Client: The target is a YdgH/BhsA/McbA-like domain containing protein from Serratia marcescens, and its site spans helices, strands and loops. The binder is an antibody Fv.

Target: MKFKVILITLGLFSASAFSAQEITRSEIHQYNKTGNVSISSFRGSFDGALNELRNKVSNKGGEYYRVSSLATSGDSSHWSGTAVIYEKK

Starting design: VH: EVKLLESGPGLVAPSESLSITCTISGFSLTSYGVSWIRQPPGKGLEWLGVIKSSGSTDFNSLFKSRLSITRDNSKSQVFLEMDSLQTDDTAMYYCAKLESFIYFDYWGQGTSVTVSS VL: EIVMTQSPKFMSTSIGDRVNITCKATQNVEIYLTWYQQKPGQSPQALIFLITNRATGVPARFTGSGSGTDFTLTINNVKSEDLADYFCLQLDSLPPTFGSGTKLEIK

Computed backbone of the complex, before any changes:
């Protein structure tokens, strides 16, 4: 019954219970950039595209993010974009 | 089927307080923030403040000392309180759904508030 | 706070014309620029968000362009239903700020 086993298990699955949170420029000074994620030609709605970016952040273990680009690629149903991943200082 | 509807007093005497209720449907207050925005007659839009999905608030510094924004999640209502109204607070008052700190995607029809001298 | 300056303040145009409305920010607002339309007696409605993306139901004759501090809303083939006030919004930084507005009239 080691604390390490519990932490590993919680670390792998607890992020999915608390989806990554979007931050504003007003908050960004409290965070460090740790990476990015992208989507390319994602078929769906704007909300679907945002959710896909957020899910990619969460899947990398990120808790905070900010969208740096998100636009359709000619029609209104295919989205490409990038989000920057952050961690609290 | 996202809807927002403002309900306010219509007429307020100078130096009195304003209370406006925003009733929402089609989304959860725990998933999306709601902002208050006003429009004086014949003028542009002024952002007053927001209650975020977390329940925390941010206010425009020009109004911060006079504003309170609260909510009742079980009733799907957001409340704006504003103290010490003057005639230049006469405006159409809107509540609006905040889409992920990107823009306001749905607005109520607005409620007119007149501050009579 | 970031000031959003629109030009022109008033524009009178004919059906079928092409109209450009500009919005300048005092600071870089990245992609967080939205255009709203407000028809007489109505609340604002989103036209374009994140500089270029049309909101649901917005005709293709509305397009957005620009970057950083300089943004343009273009209305191609103006129709009588386009009679409205137009506003930009930045939501890059708190407080969110709206442009001064452009009143579009149809001859």
């Amino acid at each position: 019954m080691k604390f390490k086993v519990i932490l590993i298990t919680l670390g792998l699955f607890s992020a999915s219970a608390f989806s990554a949170q979007e931050i504003t420029r007003s908050e960004i000074h409290q965070y460090n950039k740790t990476g990015n994620v992208s989507i390319s030609s994602f078929r769906g709605s704007f909300d679907g595209a945002l959710n896909e970016l957020r899910n990619k952040v969460s899947n990398k273990g990120g808790e905070y993010y900010r969208v740096s680009s998100l636009a359709t690629s000619g029609d209104s149903s295919h989205w490409s974009g990038t989000a920057v991943i952050y961690e609290k200082k | 089927e996202v809807k927002l509807l403002e309900s306010g007093p219509g007429l307020v005497a100078p130096s009195e307080s304003l209370s406006i209720t925003c009733t929402i449907s089609g989304f959860s207050l725990t998933s999306y923030g709601v902002s208050w925005i006003r429009q004086p007659p014949g003028k542009g839009l002024e952002w007053l403040g927001v209650i975020k999905s977390s329940g925390s608030t941010d206010f425009n510094s020009l109004f911060k000392s006079r504003l309170s924004i609260t909510r009742d999640n079980s009733k799907s209502q957001v409340f704006l309180e504003m103290d010490s109204l003057q005639t230049d607070d006469t405006a159409m008052y809107y509540c609006a759904k905040l889409e992920s700190f990107i823009y306001f995607d749905y607005w109520g029809q607005g409620t007119s508030v007149t501050v009579s001298s | 706070e970031i000031v959003m300056t629109q030009s022109p303040k008033f524009m009178s145009t004919s059906i079928g014309d092409r109209v450009n409305i500009t919005c300048k920010a005092t600071q870089n607002v990245e992609i967080y620029l939205t255009w709203y339309q407000q028809k007489p007696g109505q609340s604002p409605q989103a036209l374009i968000f994140l500089i270029t993306n049309r909101a649901t139901g917005v005709p293709a004759r509305f397009t957005g362009s620009g970057s950083g501090t300089d943004f343009t809303l273009t209305i191609n083939n103006v129709k009588s239903e386009d009679l409205a006030d137009y506003f930009c919004l930045q939501l890059d930084s708190l407080p969110p700020t709206f442009g001064s507005g452009t009143k579009l009239e149809i001859k």

Consultant: Every structure and outcome here is computed, with no binding measurements involved. Binder residues carry H: or L: for heavy or light, target residues have no prefix, and numbering runs sequentially along each chain.

Client: L:N53 hydrogen-bonds to the backbone of L70 and T72 and rests against A71 and W79. What does L:N53D do?

Consultant: Computed binding goes down sharply, and no reliable pose emerges. Aspartate cannot donate hydrogen bonds as the amide does, which probably matters against this backbone.

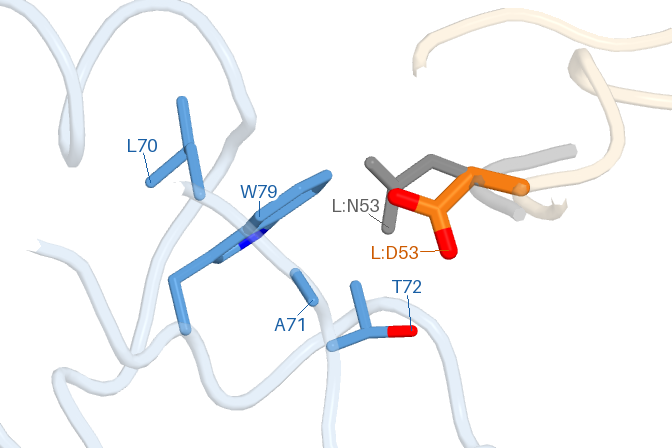
L:N53D near L70, A71, T72 and W79, with the old side chain gray, the new orange and target residues blue. Here and below, any dashes link polar atoms that lie close in one sampled model; the text follows the consensus of the predictions, so the two can differ.

Client: L:D92 forms salt bridges with R25 and R66. What about L:D92E?

Consultant: It comes out far behind in the prediction and cannot be placed with confidence. The charge is unchanged, so the extra length is the likely problem.

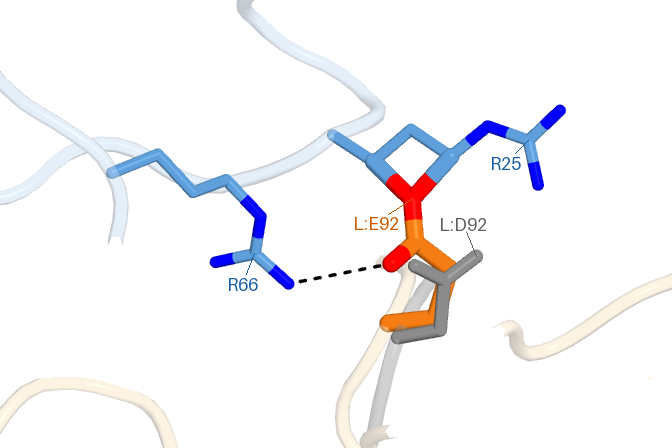
L:D92E with R25 and R66.

Client: H:E99 touches F46 near the similarly charged D47, while L:S93 only grazes R25 and S26. How do H:E99M and L:S93D fare together?

Consultant: This mutant is predicted to bind more tightly and becomes the current lead. H:M99 lies against F46 and D47, while L:D93 contacts R25 and hydrogen-bonds to S26. Reduced repulsion or the new bonds could be responsible.

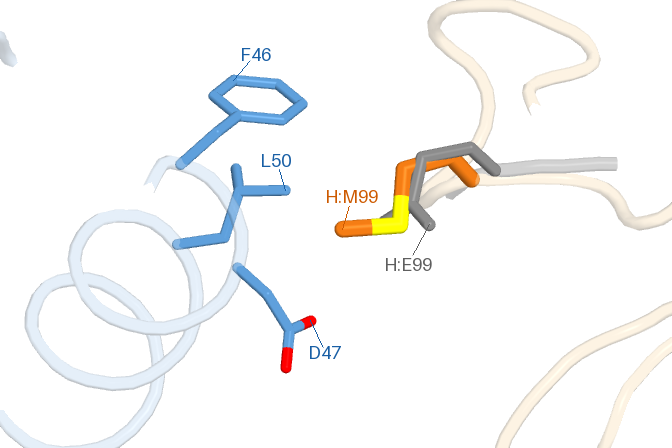
H:E99M with F46, D47 and L50.

Client: H:S100 now hydrogen-bonds to E22. What happens with H:S100R?

Consultant: It is predicted to be neutral, so serine stays. Arginine forms a salt bridge with D47, touches L50 and hydrogen-bonds to N51, but nearby R54 may repel it enough to cancel those gains.

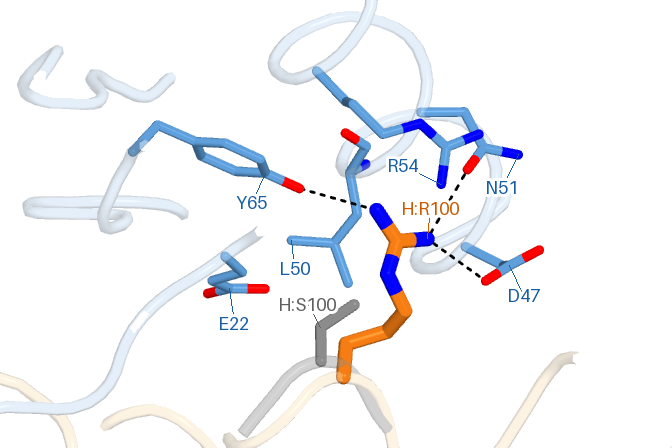
H:S100R among E22, D47, L50, N51, R54 and Y65.

Client: H:I102 sits against F46 and L50. And H:I102Y?

Consultant: Computed binding hardly moves, and isoleucine remains. Tyrosine keeps both contacts, reaches V67 and hydrogen-bonds to E22. Losses elsewhere, including the bond from H:S100 to E22, may offset that.

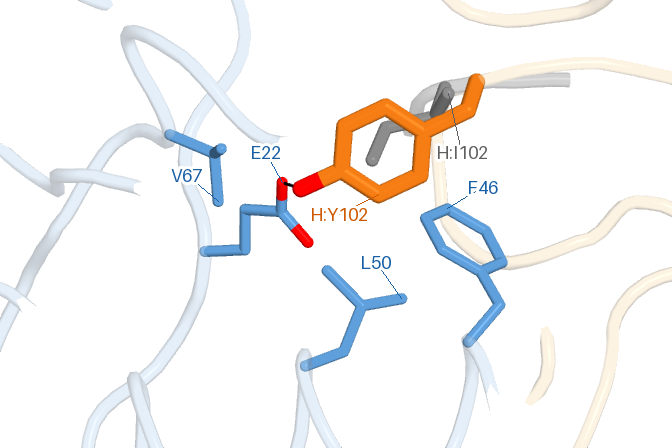
H:I102Y with E22, F46, L50 and V67.

Client: H:Y103 leans on F46, and L:D92 pairs with R25 and R66. What of H:Y103W with L:D92Y?

Consultant: That is a much poorer predicted binder. Tryptophan still meets F46 and tyrosine hydrogen-bonds to R25, but both salt bridges from L:D92 vanish. I suspect the lost charge, though neither substitution is isolated.

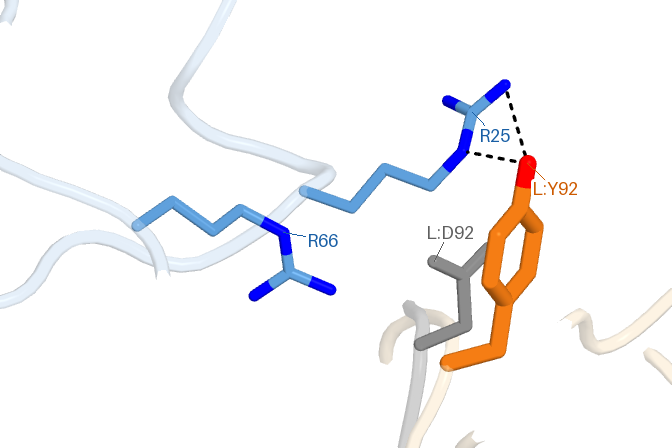
L:D92Y with R25 and R66.

Client: L:D92 still bridges both arginines, with L:D93 beside it. How does L:D92E behave in this setting?

Consultant: It is predicted to bind more weakly. Glutamate keeps the R66 salt bridge, but R25 loses its bridges to both this position and L:E30. Aspartate's shorter reach seems to suit this charged cluster.

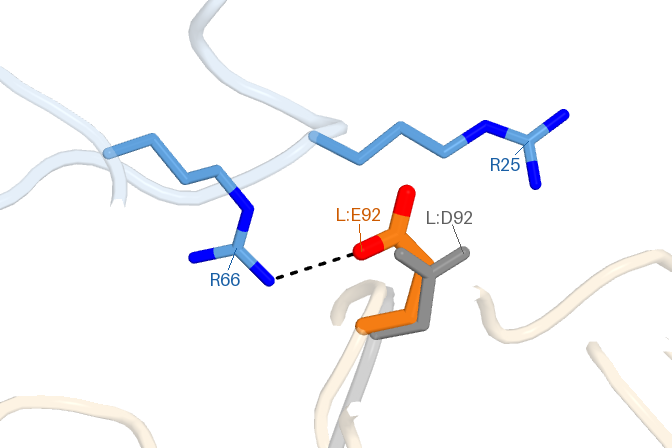
L:D92E beside R25 and R66.

Client: L:I31 lies along V67, S68 and S69, and L:L50 touches F46 and L70. What about L:I31V plus L:L50Q?

Consultant: The pair is predicted to be strongly deleterious, leaving no trustworthy pose. A smaller side chain on the strand or a polar one against hydrophobic residues could each weaken the packing.

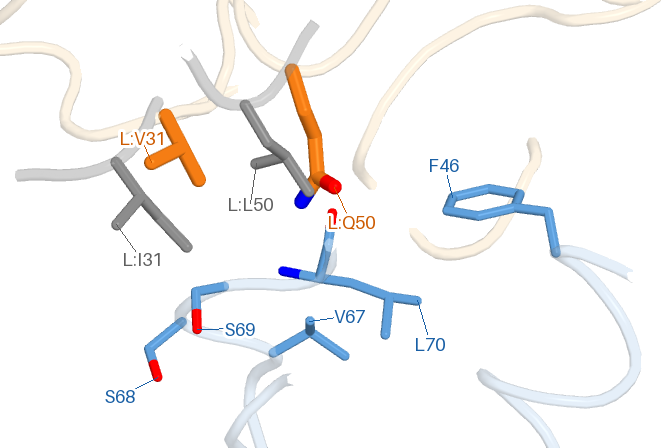
L:L50Q and L:I31V with F46, V67, S68, S69 and L70.

Client: Back at L:N53, which bonds to the L70 and T72 backbone, what does L:N53Y give?

Consultant: Computed binding goes down. Tyrosine retains the T72 bond and W79 contact but loses L70, and L:I31 leaves S68 and S69. The bulky ring may nudge the light chain off the strand.

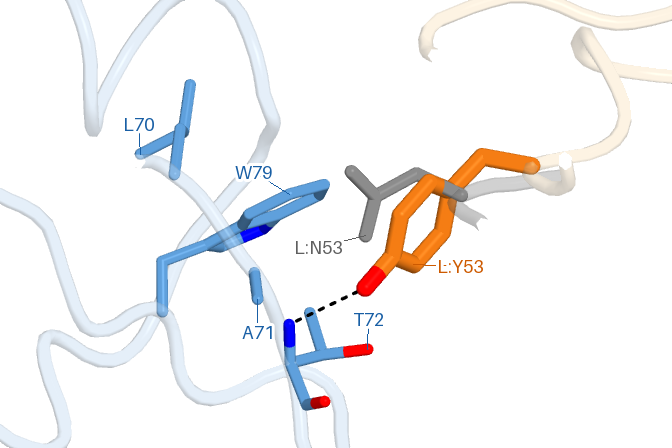
L:N53Y with L70, A71, T72 and W79.

Client: And H:S100G, at the serine that hydrogen-bonds to E22?

Consultant: It comes out ahead in the prediction and joins the current lead. Glycine merely brushes E22 and L50, but the H:F101 backbone now bonds to E22, and H:Y32 meets D47. Added flexibility may let the loop settle closer.

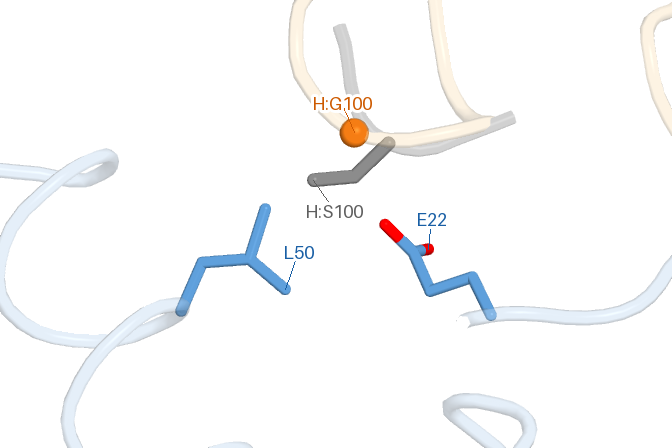
H:S100G with E22 and L50.

Client: H:M99 contacts F46 and D47, and L:D93 bonds to S26. Suppose both revert, through H:M99E and L:D93S?

Consultant: The prediction is about level, so the current lead keeps both residues. Glutamate again sits near D47, and serine loses the S26 bonds, though the L:L94 backbone gains one. The earlier pair apparently matters less with H:G100 present.

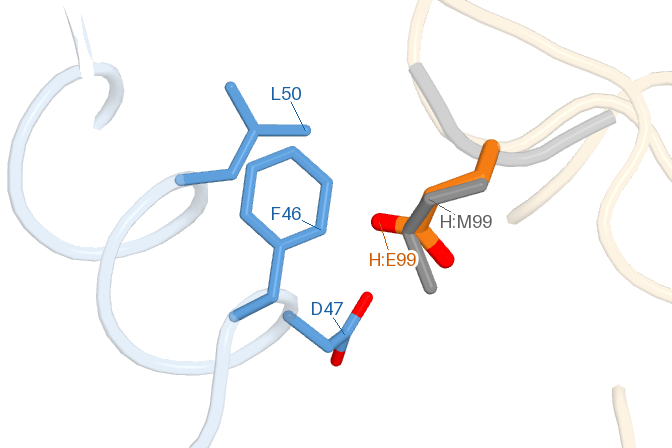
H:M99E with F46, D47 and L50.

Client: H:Y103 contacts F46, while L:N28 scarcely reaches R25. How about H:Y103V with L:N28D?

Consultant: This mutant comes out behind in the prediction. Valine still touches F46 and the L:D28 backbone bonds to R25, but L:L50 loses F46 and L:N53 loses L70. Either substitution might shift the light chain.

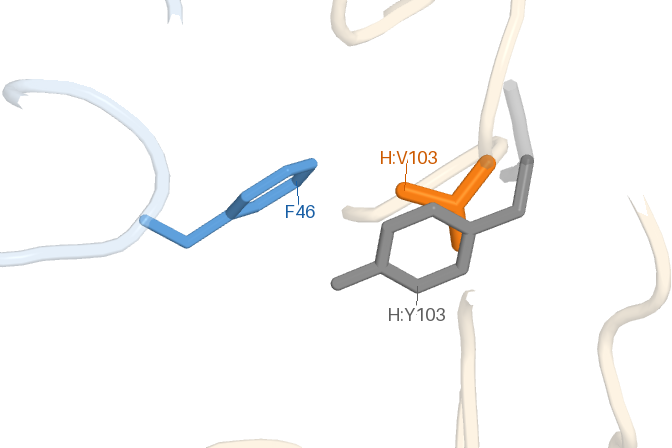
H:Y103V beside F46.

Client: H:F101 rests on E22 and T24, its backbone bonded to E22. What does H:F101L do?

Consultant: It gives a better predicted binder, which becomes the current lead. Leucine keeps the E22 interactions and trades T24 for I23, while L:D93 gains a hydrogen bond to T24. The smaller side chain probably fits this target loop more comfortably.

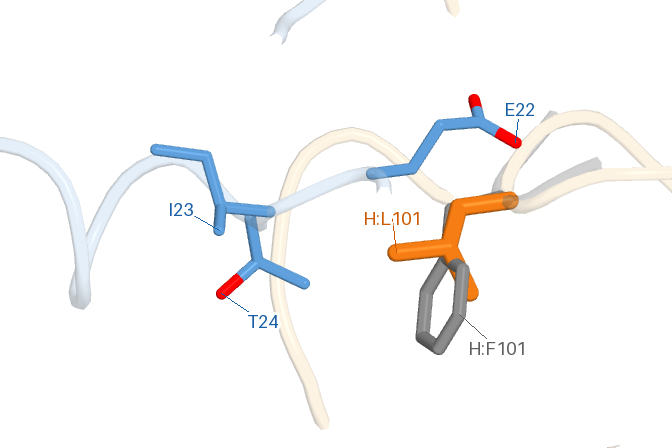
H:F101L with E22, I23 and T24.

Client: H:S53 has no lasting contact with the target. And H:S53A?

Consultant: Computed binding is essentially unchanged, and serine stays. Alanine makes no steady contact either, presumably because the position lies outside the interface.

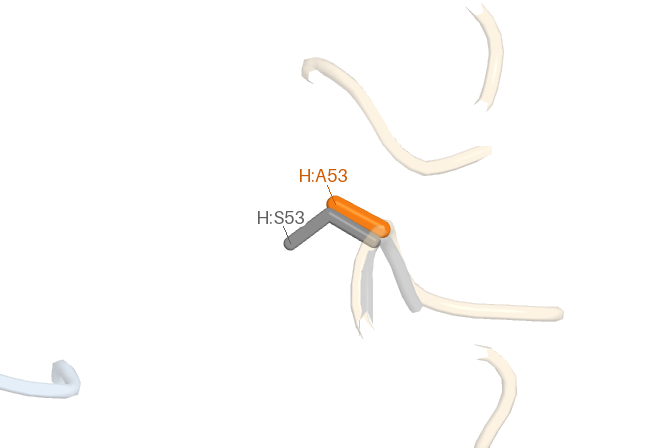
H:S53A, with no target residue close enough to draw.

Client: L:N53 still holds the L70 and T72 backbone. How does L:N53D fare on the current lead?

Consultant: It is predicted to bind far more weakly. Aspartate keeps only the W79 contact, and L:I31 loses V67 and S68. As with tyrosine, disturbing these backbone bonds appears to loosen the neighboring strand contacts.

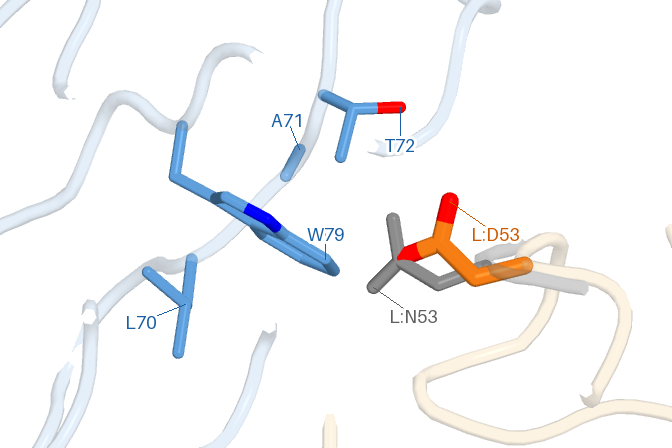
L:N53D beside L70, A71, T72 and W79.

Client: Framework residue L:F49 touches F46 and W79, and L:D93 bonds to T24 and S26. What about L:F49T with L:D93S?

Consultant: Together they are predicted to be neutral and are not adopted. Threonine keeps F46 but loses W79, and serine gives up the hydrogen bonds. A new bond from the L:L94 backbone to S26 may partly compensate.

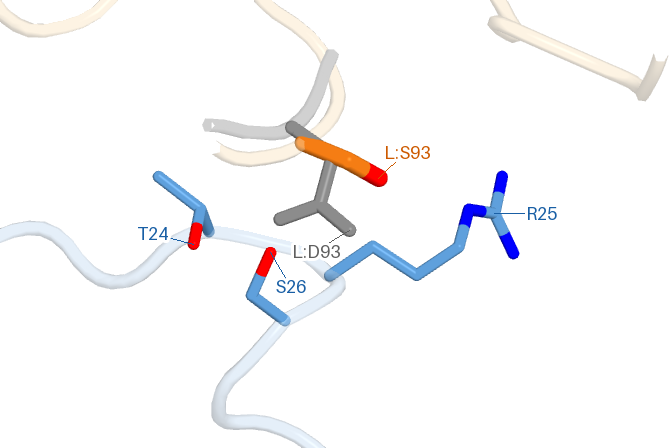
L:D93S with T24, R25 and S26.

Client: H:I102 now rests on F46. What follows from H:I102D?

Consultant: Computed binding goes down steeply. Aspartate loses F46 and puts negative charge near E22. Since tyrosine is tolerated, this position probably needs a sizable nonpolar surface.

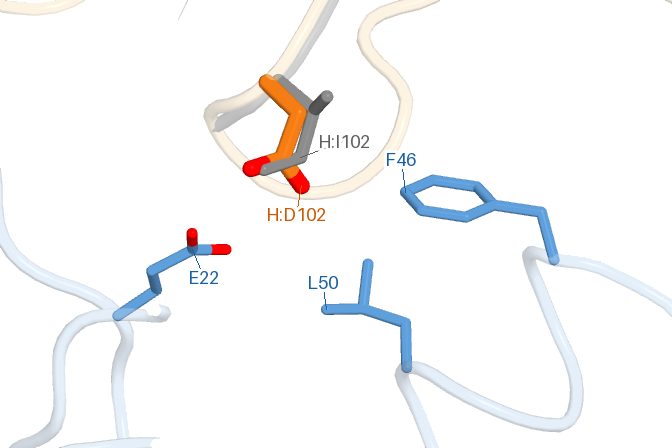
H:I102D with E22, F46 and L50.

Client: H:M99 lies against F46 and D47. And H:M99K?

Consultant: It is predicted to be strongly deleterious. Lysine keeps both contacts and adds a salt bridge to D47, while H:Y32 loses its D47 contact. These contacts do not explain so large a drop.

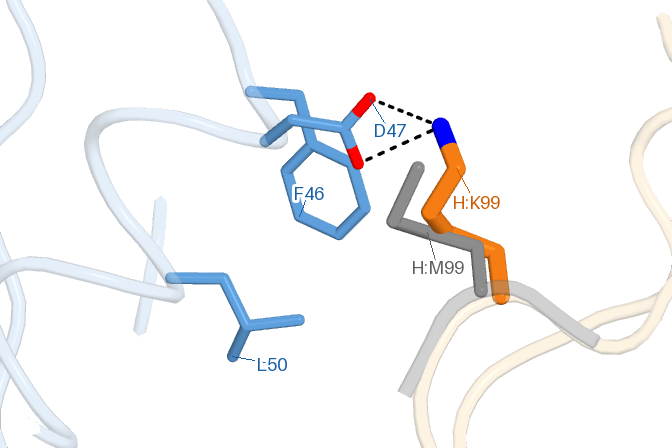
H:M99K with F46, D47 and L50.

Client: Which design is best overall?

Consultant: The current lead, carrying H:E99M, H:S100G, H:F101L and L:S93D, is predicted to bind far more tightly than the start, with a confidently modelled interface.

Final design: VH: EVKLLESGPGLVAPSESLSITCTISGFSLTSYGVSWIRQPPGKGLEWLGVIKSSGSTDFNSLFKSRLSITRDNSKSQVFLEMDSLQTDDTAMYYCAKLMGLIYFDYWGQGTSVTVSS VL: EIVMTQSPKFMSTSIGDRVNITCKATQNVEIYLTWYQQKPGQSPQALIFLITNRATGVPARFTGSGSGTDFTLTINNVKSEDLADYFCLQLDDLPPTFGSGTKLEIK

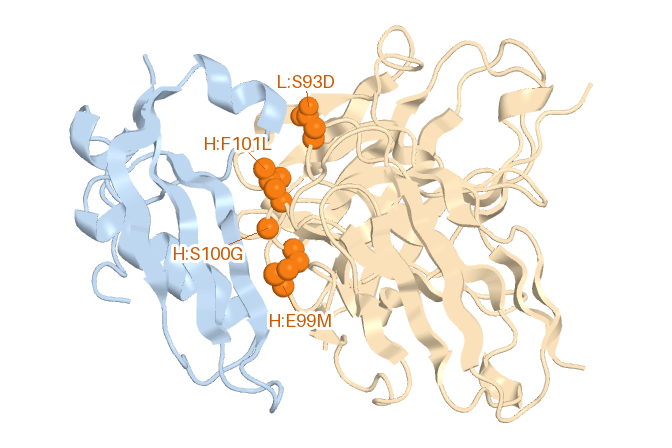
The final complex, target pale blue and binder pale orange, with side chains that differ from the start as orange spheres.

Client: What does this target want from a binder?

Consultant: The predictions favor a short acid at L:D92, working with L:E30 against R25 and R66, and a small neutral amide at L:N53 for the L70 and T72 backbone. They favor nonpolar surface around F46, notably at H:I102, and glycine followed by leucine at H:G100 and H:L101 beside E22. L:I31, L:L50 and H:Y103 look worth keeping, though that evidence comes only from paired substitutions, while H:M99 and L:D93 can revert together at little predicted cost once H:G100 is present.

The predictions argue against lengthening L:D92, replacing L:N53 with an acid or a bulky ring, and placing aspartate at H:I102 or lysine at H:M99. An extra salt bridge to D47 brings no predicted gain in either mutant that forms one.